Student: The target is the Clp protease adaptor ClpS from Chitinophagaceae: MNHLNIQTAPLHEEELDIDVLVSNVSTFQLILWNDEINTFEWVIETLIDVCGHSEVQAEQCALLIHTKGKYAVKNGDYDTLKPMKDEISERGIGVTIEQLAD

The starting binder is a nanobody, numbered sequentially along its chain: EVQLLESGGGEVQPGGSLRLSCAASGFTLSTHAMHWYRQAPGKQREWVSTILPTGLTAYAESVKGRFTISRDNAKNTLYLQMSSLRAEDTAVYYCARDNGRRIENNVWGQGTLVTVKP

The two are predicted to dock like this:
């Protein structure tokens, strides 16, 4: 908790508040869900294009999504993950953002 | 013309083994993700195994440890080695080339029937 709240002041006026806001951001997971519609190569391409995964990371994620039924492909704050979720959903792939347990 | 032709199906006793082959023509097999699917009578098509261009493989939980996907790039042929076969493995087995986007757009073979007799 303390490293999440290293500095509470914002950059100029509320540097501490900005630091506190950044350090208080809950970690979320971007979870892709398996289906019987989208191919492995489409999921791989999507992870590379949208999430910035390397080819090897995207391949491993796609295999895990298929074998486990779902997989958390990226962790991050909600505001970072939301645009990724929206783009993946637009591509027709099942996707959710879920909060990590404390 | 892109084609996939499966062979090697047949009848086998429980616990037996078969090797399925999928001869590819019209493209280089190793540059695409390649899959095995199966469909039992009255059931939906089920993913069985995948080999990626990099050589990474994955298997459905129901076949893991019993089936091995492989390829011979010189022969442009995909294989599925099946062992410890069970009645629930009875199905028509299809090889497929991943074409991206949707599974319905895959190139599909005509299938080869595997029957595991009790």
């Amino acid at each position: 908790m303390n490293h999440l709240n290293i500095q509470t002041a914002p950059l100029h006026e509320e540097e501490l508040d900005i630091d506190v806001l950044v350090s208080n951001v809950s970690t979320f997971q971007l979870i892709l869900w398996n289906d019987e519609i989208n191919t492995f190569e489409w999921v791989i391409e999507t992870l590379i294009d949208v999430c910035g995964h390397s080819e090897v990371q995207a391949e491993q994620c796609a295999l895990l999504i298929h074998t486990k039924g779902k997989y958390a492909v990226k962790n991050g704050d909600y505001d970072t993950l939301k645009p990724m979720k929206d783009e993946i959903s637009e591509r027709g792939i099942g996707v959710t953002i879920e909060q990590l347990a404390d | 013309e892109v084609q996939l032709l499966e062979s090697g199906g047949g009848e086998v006793q429980p616990g037996g083994s078969l090797r399925l082959s999928c001869a590819a023509s019209g493209f280089t097999l190793s540059t695409h993700a390649m899959h095995w699917y199966r469909q039992a009578p009255g059931k939906q098509r089920e993913w069985v195994s995948t080999i990626l261009p990099t050589g990474l493989t994955a298997y459905a939980e129901s076949v893991k440890g019993r089936f091995t996907i492989s390829r011979d790039n010189a022969k442009n042929t995909l294989y599925l080695q099946m062992s410890s076969l069970r009645a629930e493995d009875t199905a028509v087995y299809y090889c497929a080339r991943d074409n991206g986007r949707r599974i319905e757009n895959n190139v599909w073979g005509q299938g080869t029937l595997v029957t595991v007799k009790p």

Where do they meet?

Tutor: At the target's loop from Glu36 to Thr39 and the neighboring helices, which offer nonpolar Phe40, Ile44 and Leu63 beside acidic Glu41 and Glu59. All structures and binding outcomes here are computed predictions, not measurements.

Student: In the binder's CDR3, Ile103 lies along that whole loop, sharing a backbone hydrogen bond with target Ile37. What does I103L do to the interaction?

Tutor: It is predicted to loosen it. Leucine keeps the bond but loses target Asn38, so isoleucine's branching probably fits better.

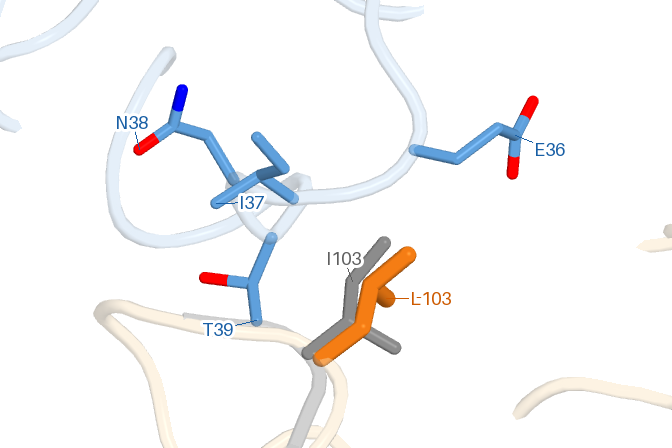
I103L beside target Glu36 to Thr39, with the old side chain gray, the new one orange and target residues blue. In every panel, a dashed line is a polar contact in that particular model; a bond that most other predictions lack is treated as absent in the text.

Student: Binder Asp98 hydrogen-bonds to target Thr39 and the backbone of Phe40 and Glu41, despite Glu41's like charge. Does binding drop with D98Y?

Tutor: Yes, predicted binding drops sharply, and no reliable complex emerges. A bulky ring probably cannot replace a small carboxylate accepting bonds from backbone amides.

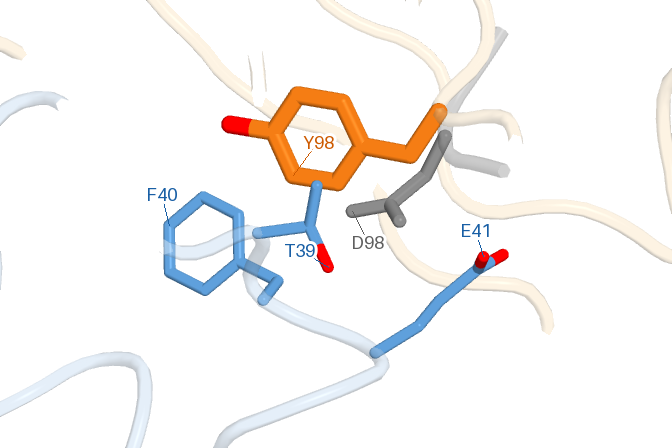
D98Y beside target Thr39, Phe40 and Glu41.

Student: In CDR2, Leu52 touches target Glu59 and Leu63. Does L52F disrupt association?

Tutor: No, computed association is about the same, and leucine stays. The ring reaches target Phe40 and Ile44, but it and binder Leu56 lose Leu63, perhaps an even trade.

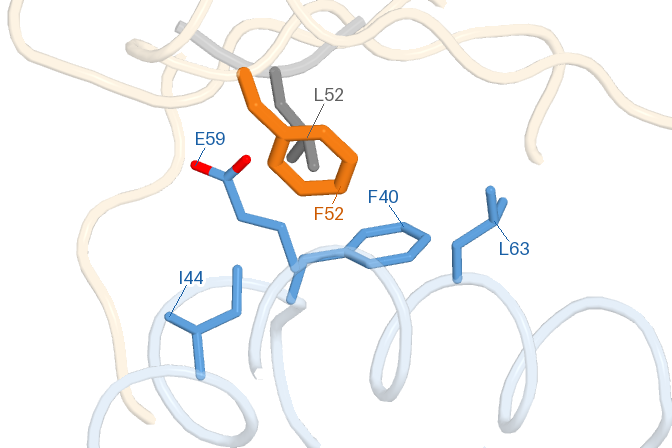
L52F among target Phe40, Ile44, Glu59 and Leu63.

Student: D98K swaps the hydrogen-bonding aspartate for a positive charge near target Glu41. Does it help, hurt or do neither?

Tutor: It hurts predicted binding badly, leaving the binder's placement uncertain. Aspartate's bonds apparently matter more than matching charges.

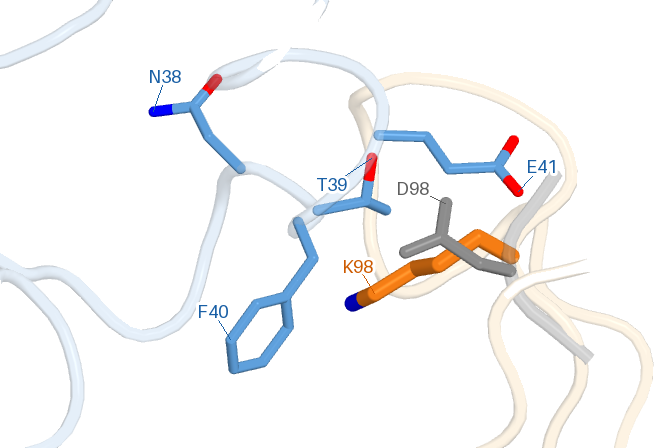
D98K laid onto the earlier design's pose, beside target Asn38 to Glu41.

Student: Binder Arg102 rests on target Ile37. What does R102H do?

Tutor: Nothing notable; the modelled interaction holds, and arginine stays. Histidine also touches Ile37, suggesting this contact doesn't need arginine.

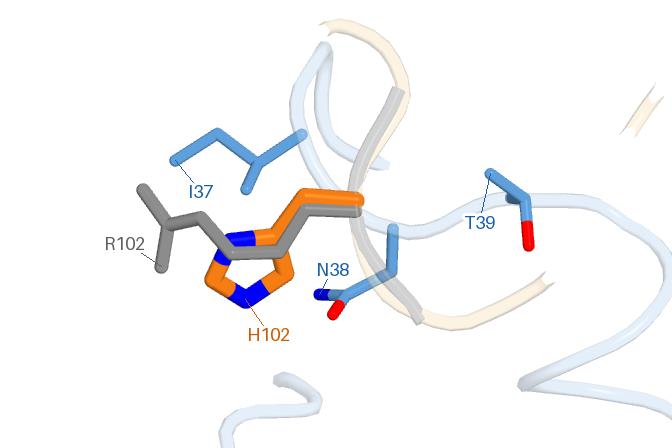
R102H beside target Ile37, Asn38 and Thr39.

Student: Binder Arg101 touches target Trp42 and bonds to Thr39 through its own backbone. Does binding drop with R101P?

Tutor: No, it is predicted to climb, making this the running best. Proline keeps those contacts and may stiffen CDR3 in a suitable shape. Binder Gly100 gains a backbone bond to target Thr39 as Asp98 loses its bond there, and binder Trp47 leaves target Phe40.

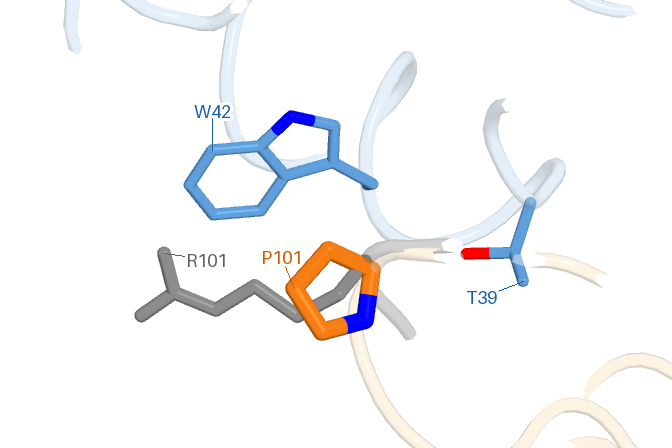
R101P beside target Thr39 and Trp42.

Student: Binder Leu56 now lies against target Glu59, Gln60 and Leu63. Does L56H disrupt association?

Tutor: Yes, severely in the prediction, with no dependable bound arrangement. A polar ring may suit Leu63 poorly.

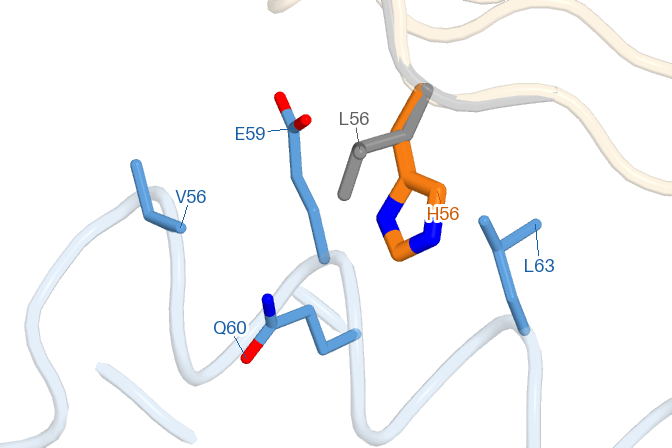
L56H laid onto the earlier design's pose, beside target Val56, Glu59, Gln60 and Leu63.

Student: Binder Asp98 still bonds to the backbone of target Phe40 and Glu41. How does D98P rate?

Tutor: It hurts computed binding. Proline touches Glu41 but cannot make those bonds, the likely cost. Binder Ala33 and Thr54 also lose hydrogen bonds to the target.

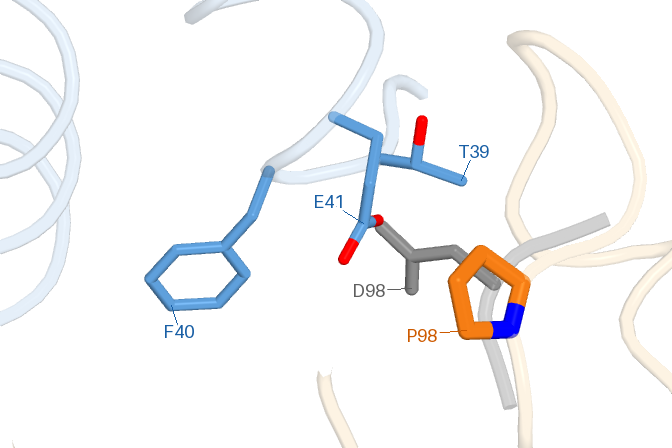
D98P beside target Thr39, Phe40 and Glu41.

Student: What does L56V do, shortening the side chain against target Glu59, Gln60 and Leu63?

Tutor: It greatly loosens the predicted interaction, and no convincing complex forms. Being nonpolar seems insufficient without leucine's reach and shape.

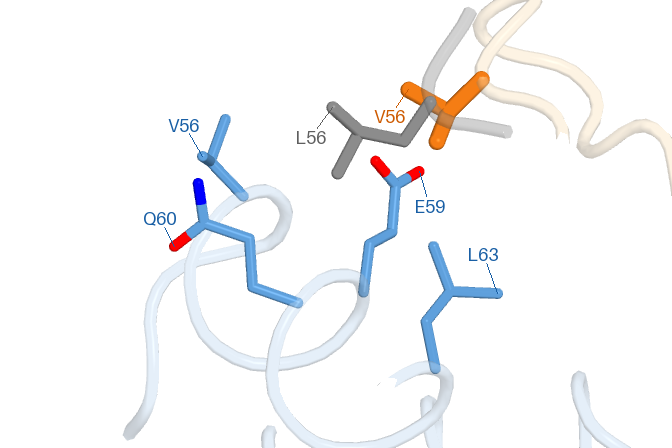
L56V beside target Val56, Glu59, Gln60 and Leu63.

Student: Binder Leu52 now touches target Ile44, Glu59 and Leu63, binder Ala58 touches Leu63, and Asp98 holds the target backbone. Does binding drop with L52H, A58M and D98Y together?

Tutor: Yes, predicted binding plunges, with no trustworthy placement. D98Y was damaging alone and may suffice, but the changes cannot be separated here.

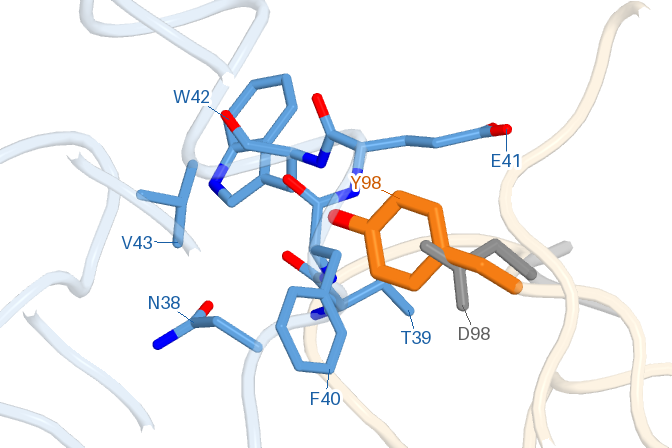
D98Y in this variant, laid onto the earlier design's pose, beside target Asn38 to Val43.

Student: In CDR1, Ala33 touches target Glu41 and bonds to it through its own backbone, while binder Thr50 grazes target Phe40 and Leu63. Do A33Y, T50Y and D98Y disrupt association?

Tutor: Yes, modelled association suffers greatly, and the geometry is unresolved. Three large rings may crowd the interface, though D98Y could again be enough.

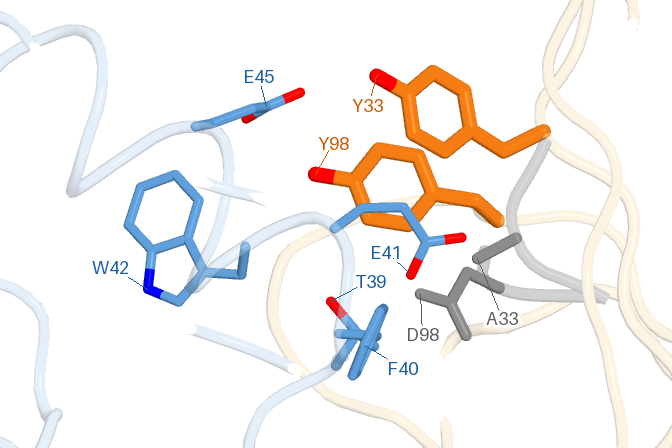
D98Y and A33Y beside target Thr39 to Trp42 and Glu45.

Student: How does I103W rate, enlarging the residue along target Glu36 to Thr39?

Tutor: It hurts predicted binding heavily, leaving no credible docked structure. Together with the leucine variant, this suggests the loop selects for shape over nonpolar bulk.

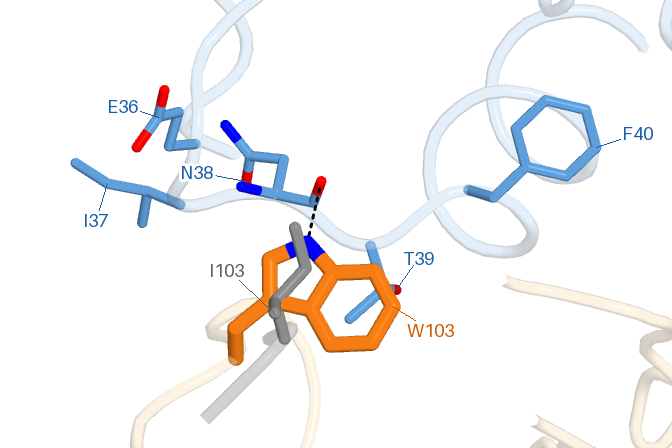
I103W beside target Glu36 to Phe40.

Student: Binder Ala58 sits against target Leu63. What does A58G do?

Tutor: It greatly tightens the predicted interaction and joins R101P in the running best. Glycine only brushes Leu63, while binder Thr54 gains a backbone hydrogen bond to target Glu59. Removing the methyl may let CDR2 settle better.

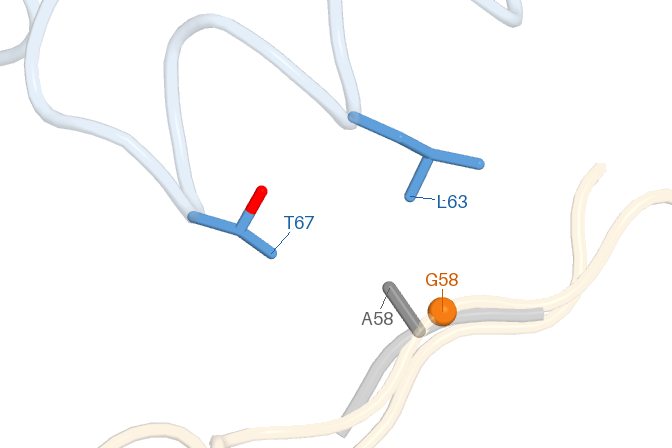
A58G beside target Leu63 and Thr67.

Student: A33K puts lysine where alanine touches and bonds to target Glu41. Does binding drop?

Tutor: Yes, computed binding drops. Lysine leaves Glu41 for target Ile44. Although binder Gly100 gains a bond to Glu41, binder Leu52 loses target Ile44 and Leu63, and binder Trp47 loses target Thr67. The long chain probably displaces its neighbors.

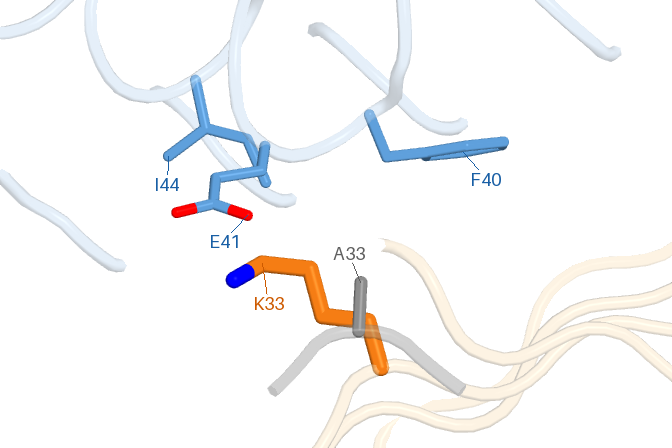
A33K beside target Phe40, Glu41 and Ile44.

Student: Binder Leu29 has no lasting target contact, Thr31 skims target Glu41, and Pro53 skims target Glu55 and Glu59. Do L29I, T31R and P53L disrupt association?

Tutor: No, predicted association improves, and all three enter the running best. Ile29 still makes no steady contact and Arg31 only skims Glu41, but Leu53's backbone bonds to Glu59. Replacing proline frees an amide hydrogen, a plausible explanation, though no variant isolates it.

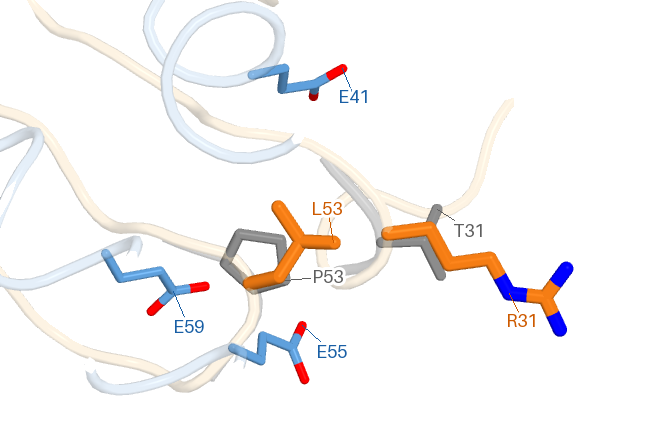
P53L and T31R with target Glu41, Glu55 and Glu59.

Student: Binder His32 grazes target Glu41, Gly58 grazes target Leu63, and Ile103 lines the target loop. How do H32Y, G58A and I103R rate together?

Tutor: They hurt greatly in the prediction, which yields no reliable complex. Undoing the favorable glycine and replacing isoleucine are both suspects, but their shares are unknown.

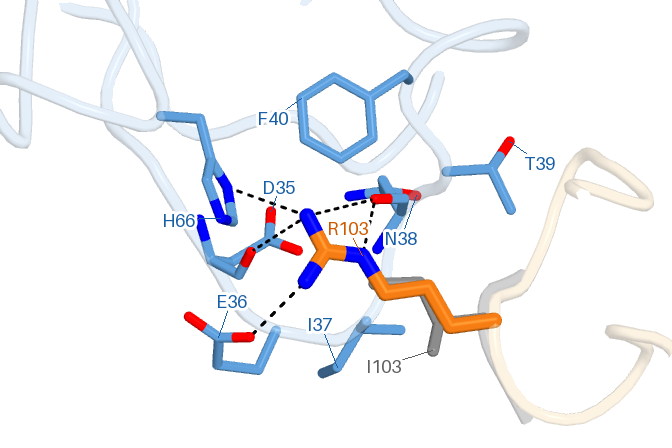
I103R beside target Asp35 to Phe40 and His66.

Student: What about L56S, G58V and D98N, changing two binder residues by target Leu63 and the aspartate holding the target backbone?

Tutor: They loosen the modelled interaction greatly. Valine contacts Leu63, but serine hardly reaches the helix, asparagine loses the bond to target Phe40, and binder Trp47 and Thr50 lose packing. Binder His32 gains a bond to target Glu41, apparently too little to offset the combined losses.

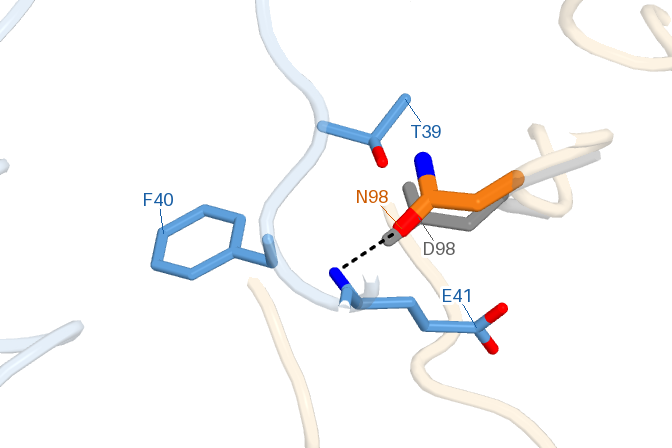
D98N beside target Thr39, Phe40 and Glu41.

Student: L56K replaces the leucine against target Glu59, Gln60 and Leu63. Does binding drop?

Tutor: Yes, predicted binding drops steeply. Lysine touches the same residues, and only binder Thr54's contact with target Glu55 goes, so the contacts don't explain so large a fall. Partly burying a charge may be costly.

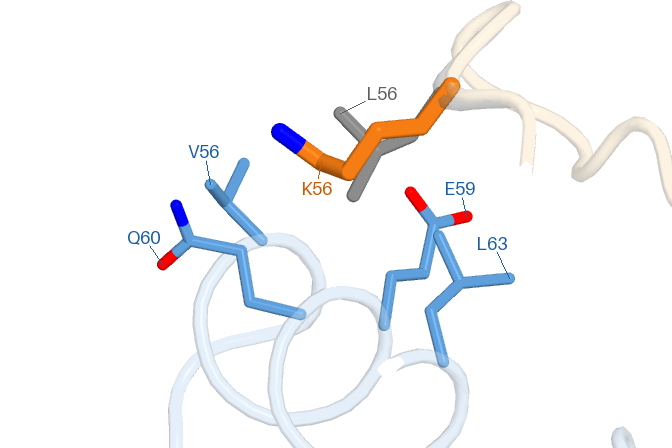
L56K beside target Val56, Glu59, Gln60 and Leu63.

Student: Which design is best overall?

Tutor: The one carrying L29I, T31R, P53L, A58G and R101P, with a confidently modelled interface and far better predicted binding than the start: EVQLLESGGGEVQPGGSLRLSCAASGFTISRHAMHWYRQAPGKQREWVSTILLTGLTGYAESVKGRFTISRDNAKNTLYLQMSSLRAEDTAVYYCARDNGPRIENNVWGQGTLVTVKP

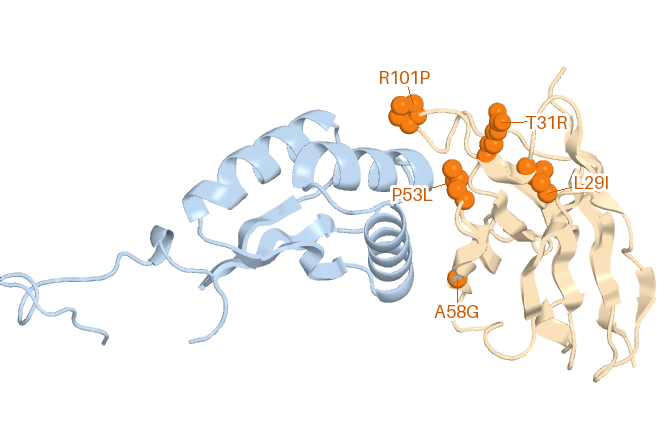
The final complex, with the target pale blue, the binder pale orange and side chains that differ from the start as orange spheres.

Student: What does this target want from a binder?

Tutor: In CDR3, the predictions favor aspartate at 98 to bond with the backbone of target Phe40 and Glu41, proline at 101 against target Trp42, and isoleucine at 103 along the target loop. Position 102 tolerates histidine.

In CDR2, they favor leucine at 56 against target Leu63, glycine at 58, leucine or phenylalanine at 52, and hydrogen-bond donors at 54 and possibly 53 facing target Glu59. Binder His35, Trp47 and Thr50 complete the packing around target Phe40, while small Ala33 sits against target Glu41.

They disfavor bulky rings at 98 and 103, a shorter or polar side chain at 56, and lysine at 33, 56 or 98, even with a target glutamate nearby. Shape and backbone hydrogen bonds appear to count for more here than opposite charges.